# Side-chain swaps in a minibinder against a DUF4252 protein

The starting design is a 63-residue minibinder with a short strand and two helices. Its target is a DUF4252 domain-containing protein from Sphingobacterium, on which modelling finds no reliable place for it to sit.

Target: MEKLIIAIALVFSGFTAQAQVSKVNEFINSLSKNQKEIKIFRFNSENIKDVAKLKDGDLFFDIKPMLSDSVLMNLQDLVICQIGTEQANESKSLENVIKKADLKTLYAIEQEGVLVQMLTSNIEDDVNMEDLLIDVKSYDNSRMTVMLMGKNLREFTSKGK

Starting design: ELKIEINPKIKLSKSEINALIIFAAYAIRSKSKYGKKKKKKLIKFLAELYEKIIKVIEKQEKQ

In silico complex, binder last:
């Protein structure tokens, strides 16, 4: 039973690059139960348009600037994990899982307890981006982590340069 | 001290840069009232960050 469940998950994932990101997603799944200030939003290609229905108060920050029409067209999965200030242990655990995923940095800002980073599993000049992890920790230790998974997430890579 | 890392081989669009500024603004805006003065300084740094990044992108587009 356990071996069959693992095999099914690997077949459905279908992405070598997403193996690194899937460990982060698995950890986020483990956070969903019995957590007072953790909110998790999940969208797939069938309901991704429902992201537009999220109100400004639903999320710690607005992700719509990252969701251009081309990104939306190519997006297969979107995961949003918000961790409030009272669950710093869970925030630090997520941070450690992200570090262990050994993703490549596109952009990072760090100052005095604030962290903003954009990470991807594969960074090459002409490679189509298949994942993007956006991780934001505020001064008060609240955290919002956003995972985009799909194919050719062009908004983050130059076409040929 | 403000640490910024940008991969020089990646061209970020203006919408991606705007999103980064929004993410950083959240990170600073969430600070409690006890951090008001520090928050104001960080907002100024974010404005400077935005201008520096835009200038870098403009130079990359001009080659």

Every structure and binding verdict here comes from computation, not measurement. Each variant is made from, and compared with, the parent sequence, meaning the best design so far. Residues belong to the binder unless marked as the target's.

## S13T/A27V

Owing to S13T/A27V, the predicted complex weakens. Both swaps add a beta-branched side chain, one in a loop and one in the first helix. Valine suits helices less than alanine does, but without a dependable pose neither swap can be blamed.

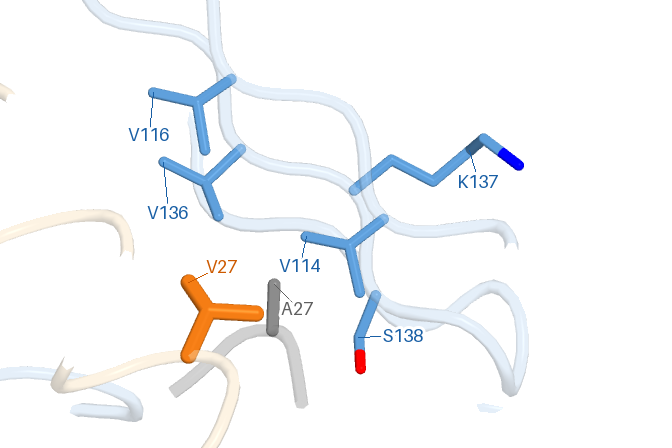
A27V, with the old side chain gray, the new one orange, and target residues including V114, V136 and S138 blue. Dashes in these pictures mark polar contacts in a single prediction; the text counts only contacts that most of the models share.

## L2T/I10N

The change is L2T/I10N, and the modelled hold on the target is looser. Two hydrophobic loop residues turn polar, which may cost packing, though the binder's placement is too uncertain to tell.

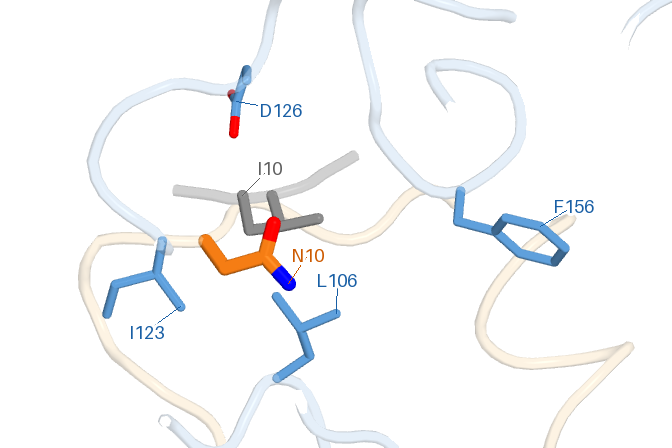
I10N with target L106, I123, D126 and F156.

## E5G/A27F

The E5G/A27F variant loses predicted affinity. Glycine makes the strand more flexible, and phenylalanine needs much more room on the first helix. Either could be responsible, and there are no trustworthy contacts to separate them.

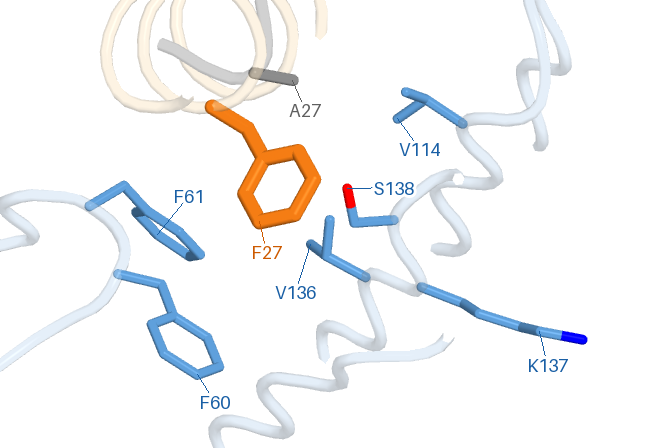
A27F with target F60, F61 and V114, the old binder overlaid on the new pose.

## E16V/I28L

The binder bearing E16V/I28L is expected to stick worse than the parent sequence. The first helix loses a negative charge and has one hydrophobic side chain reshaped. The pose remains unresolved, as does the cause.

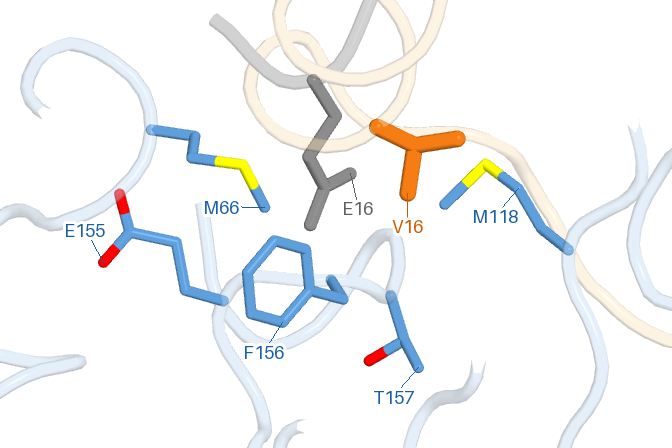
E16V with target M66, M118 and F156.

## F23L

Introduced into the parent sequence, F23L produces a loss in computed binding. This lone swap suggests that the ring's size or flat shape matters on the first helix, although no partner can be assigned. The starting design remains the parent sequence.

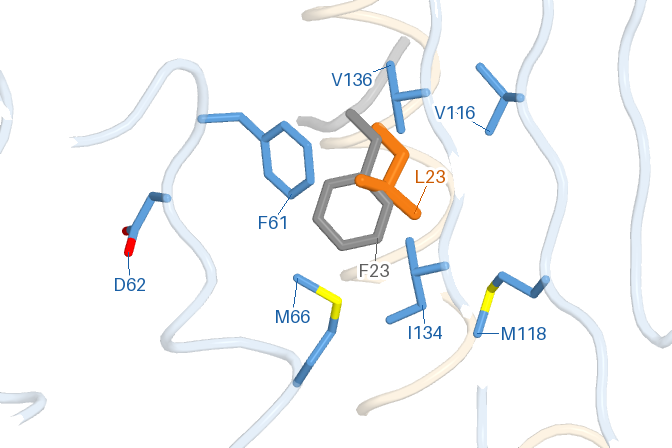
F23L with target F61, M66, V116 and I134.

## K3R/I4L

With K3R/I4L, the predicted complex strengthens, and a well-defined pose emerges. On the strand, R3 makes a backbone-to-backbone hydrogen bond with target E110, while L4 packs against target I109. Pairing with this target strand plausibly fixes the binder in place. Lysine could make the same backbone bond, however, so the contacts do not reveal which conservative swap matters. Both are carried forward.

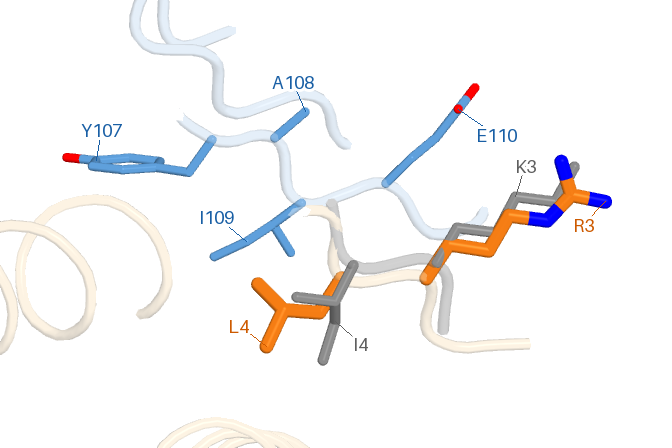
K3R/I4L with target Y107, A108, I109 and E110.

## E1D/A27K

The change is E1D/A27K, and the modelled hold is far looser, with no reliable pose left. In the parent sequence, terminal E1 only grazes target E110 and Q111. A27 rests against target V114, its backbone hydrogen-bonded to target S138 and Y139. A long, charged lysine probably cannot fit so close an approach, making it the likelier culprit.

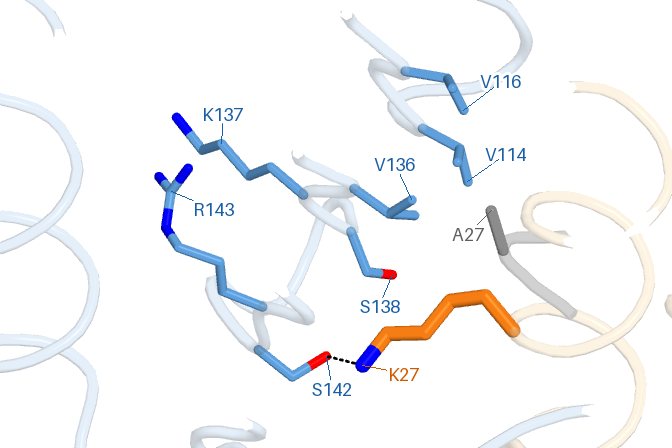
A27K with target V114, V116, V136 and S138.

## L4N/F23V

The L4N/F23V variant loses much of its predicted affinity and can no longer be placed with confidence. Before the swaps, L4 touches target I109, and F23 sits among target F61, M66, V116, I134 and V136. Polar asparagine is a poor partner for isoleucine, and valine is probably too short to span that hydrophobic patch. Their separate costs are unknown.

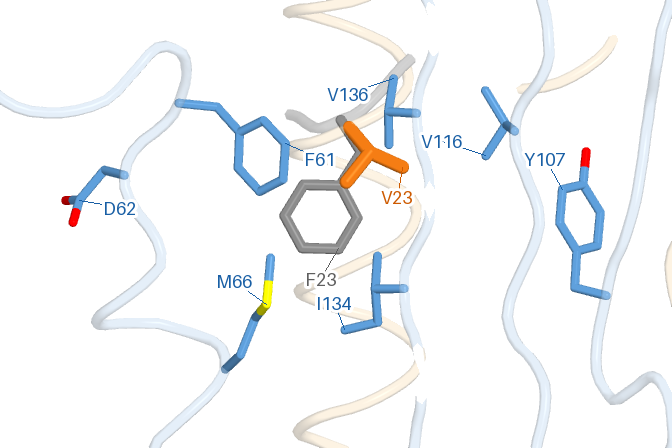
F23V with target F61, M66, V116, I134 and V136.

## E16D

The binder bearing E16D is predicted to stick better than the parent sequence. On the first helix, D16 keeps the salt bridge to target R154 and adds packing against target Y107. Loop residues N7 and K9 also gain contact with target I123. The shorter acid may let this region settle closer while preserving the charge pair. E16D is carried forward.

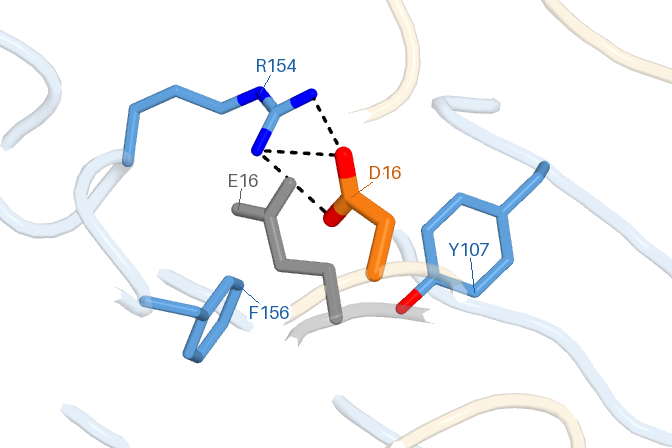
E16D with target Y107, R154 and F156.

## E1D/K9E

Introduced into the parent sequence, E1D/K9E produces no net change in computed binding. Position 1 still only brushes target E110 and Q111. K9 packs against target I123 and E124 and forms a salt bridge with the latter, whereas E9 merely skims target I123 and D125. That bridge seems dispensable, as charge pairs on flexible loops often are. Neither swap is kept.

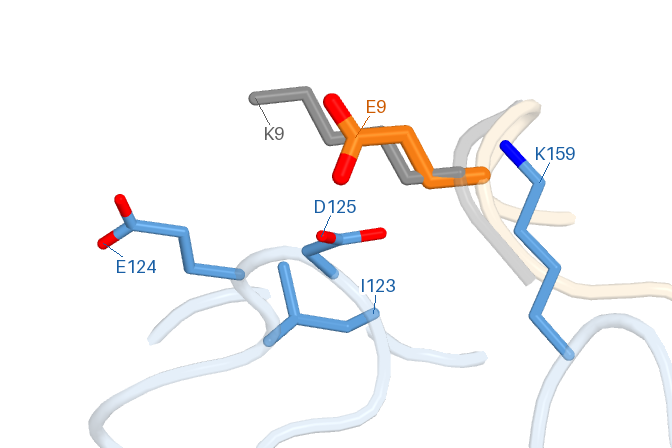
K9E with target I123, E124 and D125.

## Y26L

Owing to Y26L, the modelled complex weakens. Y26, on the first helix, lies against target F60, F61, V136 and S138 and hydrogen-bonds to target S138 and S142. Leucine retains only the contact with target F61. The binder shifts, bringing L2 and I28 against target Q111 while A27 loses its packing and backbone bonds. Tyrosine's reach and polar tip appear to anchor this stretch of helix.

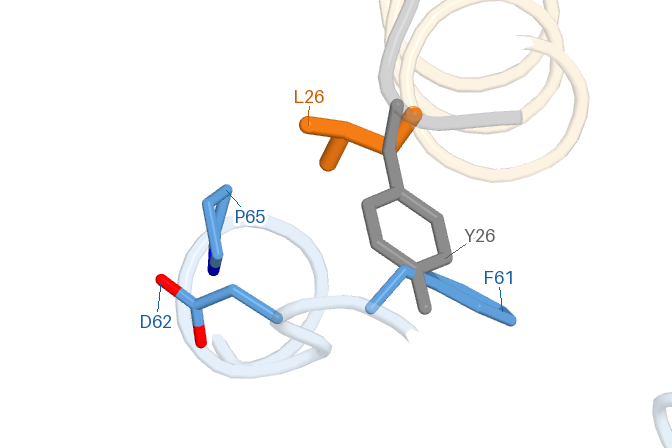
Y26L with target F61, D62 and P65, the old binder overlaid on the new pose.

## I10V/S30G

The change is I10V/S30G, and the predicted hold is tighter. V10 stays against target L106 but gives up target I123. Where S30 hardly reaches target D140, G30 makes a backbone hydrogen bond to target S138. Elsewhere, L2 meets target I109 and K31 meets target T85. Glycine's flexibility may let its loop turn toward the target, but neither loop swap is tested alone. Both join the parent sequence.

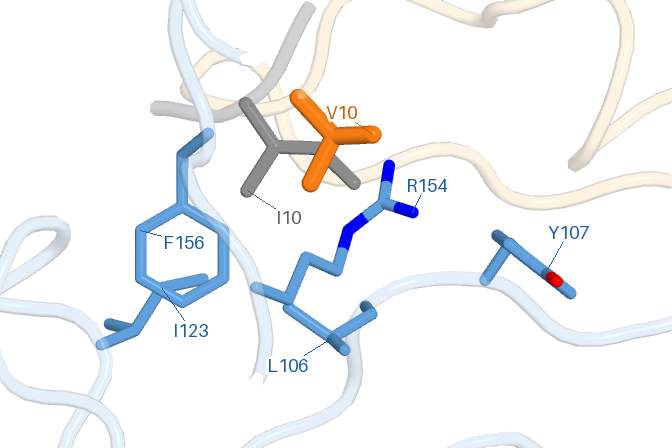
I10V with target L106, Y107 and I123.

## F45Y

The F45Y variant loses predicted affinity by a wide margin. F45, on the second helix, packs against target Q111, which tyrosine scarcely contacts. The pose moves: N7 leaves target I123, and I22 leaves target F61 and P65. New contacts from E1, L2 and V10 do not compensate. The added hydroxyl may lack room or a polar partner, displacing the whole binder.

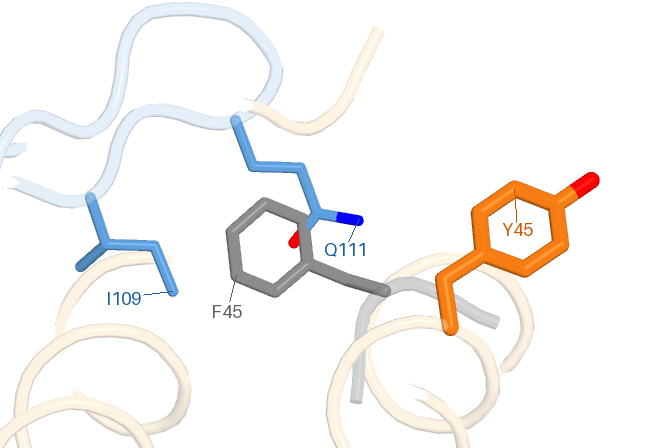
F45Y with target I109 and Q111.

## I28S

The binder bearing I28S is expected to stick worse than the parent sequence. I28, late in the first helix, leans on target Y139, and small, polar serine offers that ring little surface. R3 also loses its salt bridge to target E110, and N7 its contact with target I123, suggesting that the disturbance spreads.

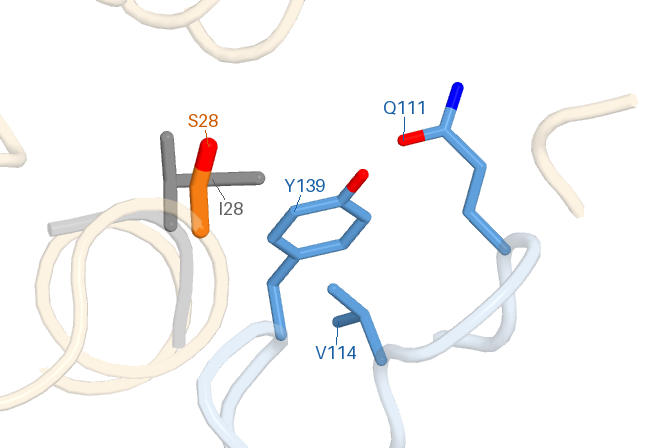
I28S with target Q111, V114 and Y139.

## Y26K

Introduced into the parent sequence, Y26K produces a large loss in computed binding and leaves the pose undefined. In the parent sequence, Y26 now hydrogen-bonds to the backbone of target S142 and R143 on top of its earlier contacts. Lysine probably fails to replace the ring while bringing a charge against hydrophobic target F60, F61 and V136.

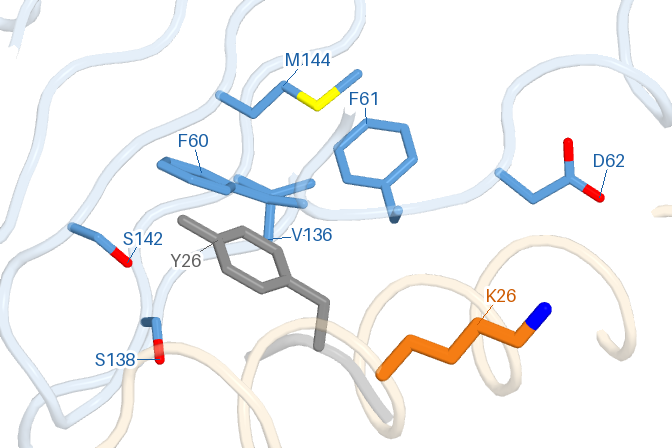
Y26K with target F60, F61, V136 and S142, the variant overlaid on the earlier design's pose.

## L20I

With L20I, the predicted complex stays about as strong as before. L20, on the first helix, touches target Y107 and I109, while isoleucine reaches only the former. The R3 salt bridge goes too, as does the packing of I6 and D16 against target Y107. The contacts do not explain why these losses cost so little. L20 stays.

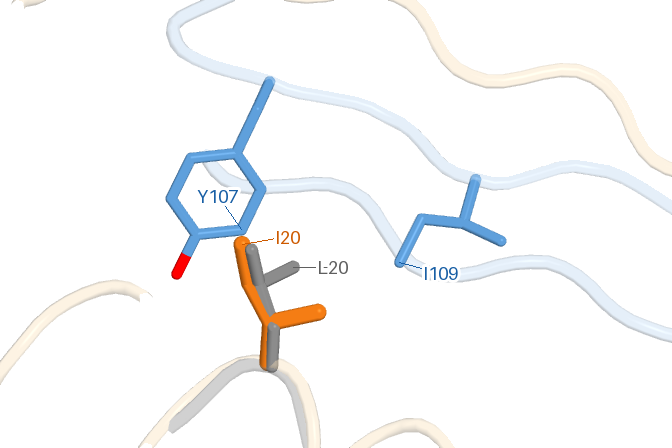
L20I with target Y107 and I109.

## Y26L/K31F

The change is Y26L/K31F, and the modelled hold is much looser. L26 again keeps only target F61. Loop residue K31 touches target F60 and T85, its backbone bonded to target D140. F31 instead takes over tyrosine's partners, target F60, F61, V136, S138 and S142. The binder shifts, and R3, N7 and I22 each lose a contact. A ring supplied from the loop, without tyrosine's hydrogen bonds, appears to be no substitute.

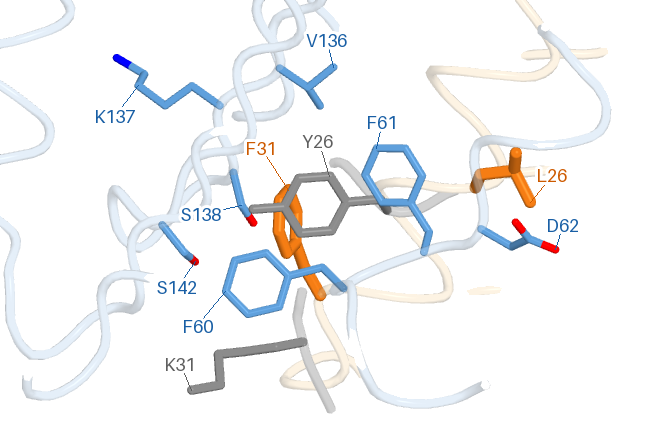
Y26L/K31F with target F60, F61, V136, S138 and S142.

## E5I/V10I

The E5I/V10I variant roughly keeps its predicted affinity. On the strand, I5 preserves the backbone bond to target A108 and adds packing against target A108 and E110. I10 regains target I123, while K11 and K38 pick up target R154 and Y139, respectively. The extra contacts bring no clear benefit, and the swaps are dropped.

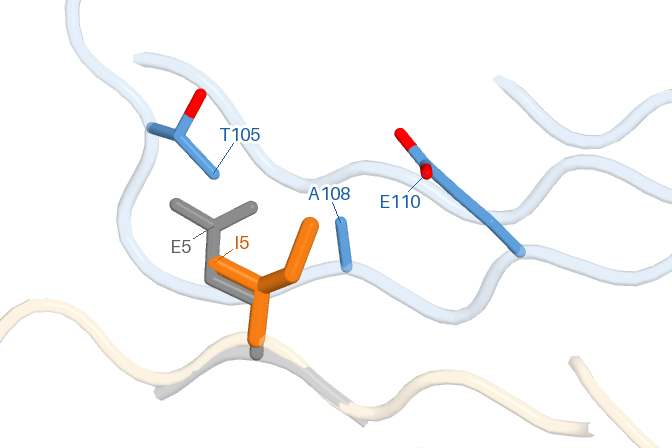
E5I with target T105, A108 and E110.

## E5K

The binder bearing E5K is predicted to stick about as well as the parent sequence. K5 adds packing and a salt bridge with target E110 and retains the backbone bond to target A108. Acidic, hydrophobic and basic residues fare alike here, suggesting that this position works mainly through its backbone. E5 stays.

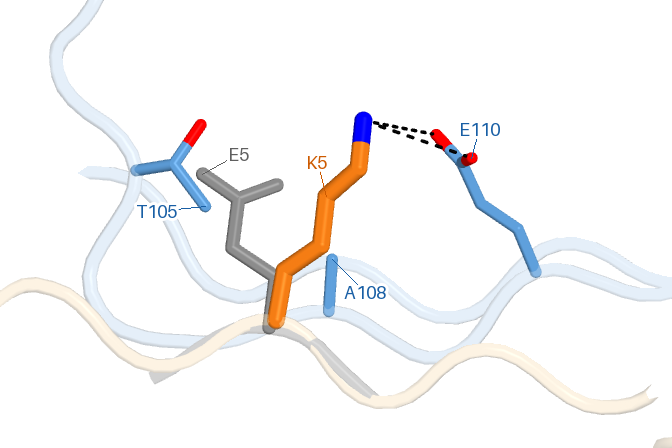
E5K with target T105, A108 and E110.

## The final design: K3R/I4L/I10V/E16D/S30G

The best design is the parent sequence as it stands after I10V/S30G. It has a confidently modelled interface and is predicted to bind far better than the start.

Final design: ELRLEINPKVKLSKSDINALIIFAAYAIRGKSKYGKKKKKKLIKFLAELYEKIIKVIEKQEKQ

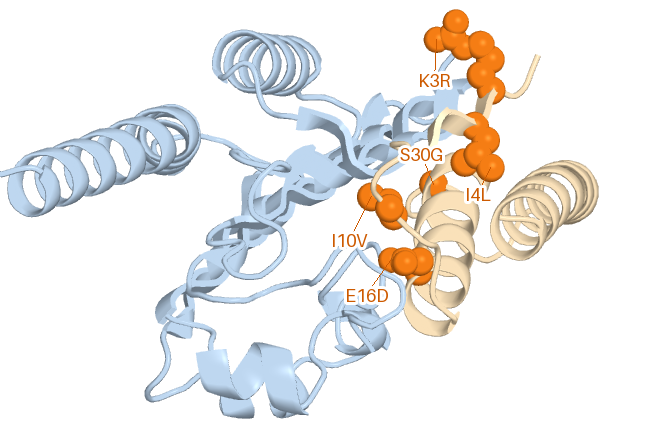
The whole final complex, with the target pale blue, the binder pale orange, and the side chains changed by K3R/I4L/I10V/E16D/S30G as orange spheres.

## What this target wants

The predictions favor a strand paired with the target's, beside a helix covering its hydrophobic patch. R3 and E5 supply backbone bonds to target E110 and A108, with R3 and L4 favored as a pair. On the helix, they favor phenylalanine at 23 for the patch, tyrosine at 26 for both packing and hydrogen bonds, small alanine at 27, and a hydrophobic residue such as isoleucine at 28 against target Y139. Around this core, they prefer a short acid at 16 for target R154, V10 together with G30, and phenylalanine at 45 against target Q111.

Positions 1, 5, 9 and 20 tolerate some change without predicted gain. The swaps to avoid are those that remove the ring at 23 or 26, make 28 small and polar, or add a hydroxyl at 45. Larger residues at 27 also look unfavorable, although each is tested only alongside another swap.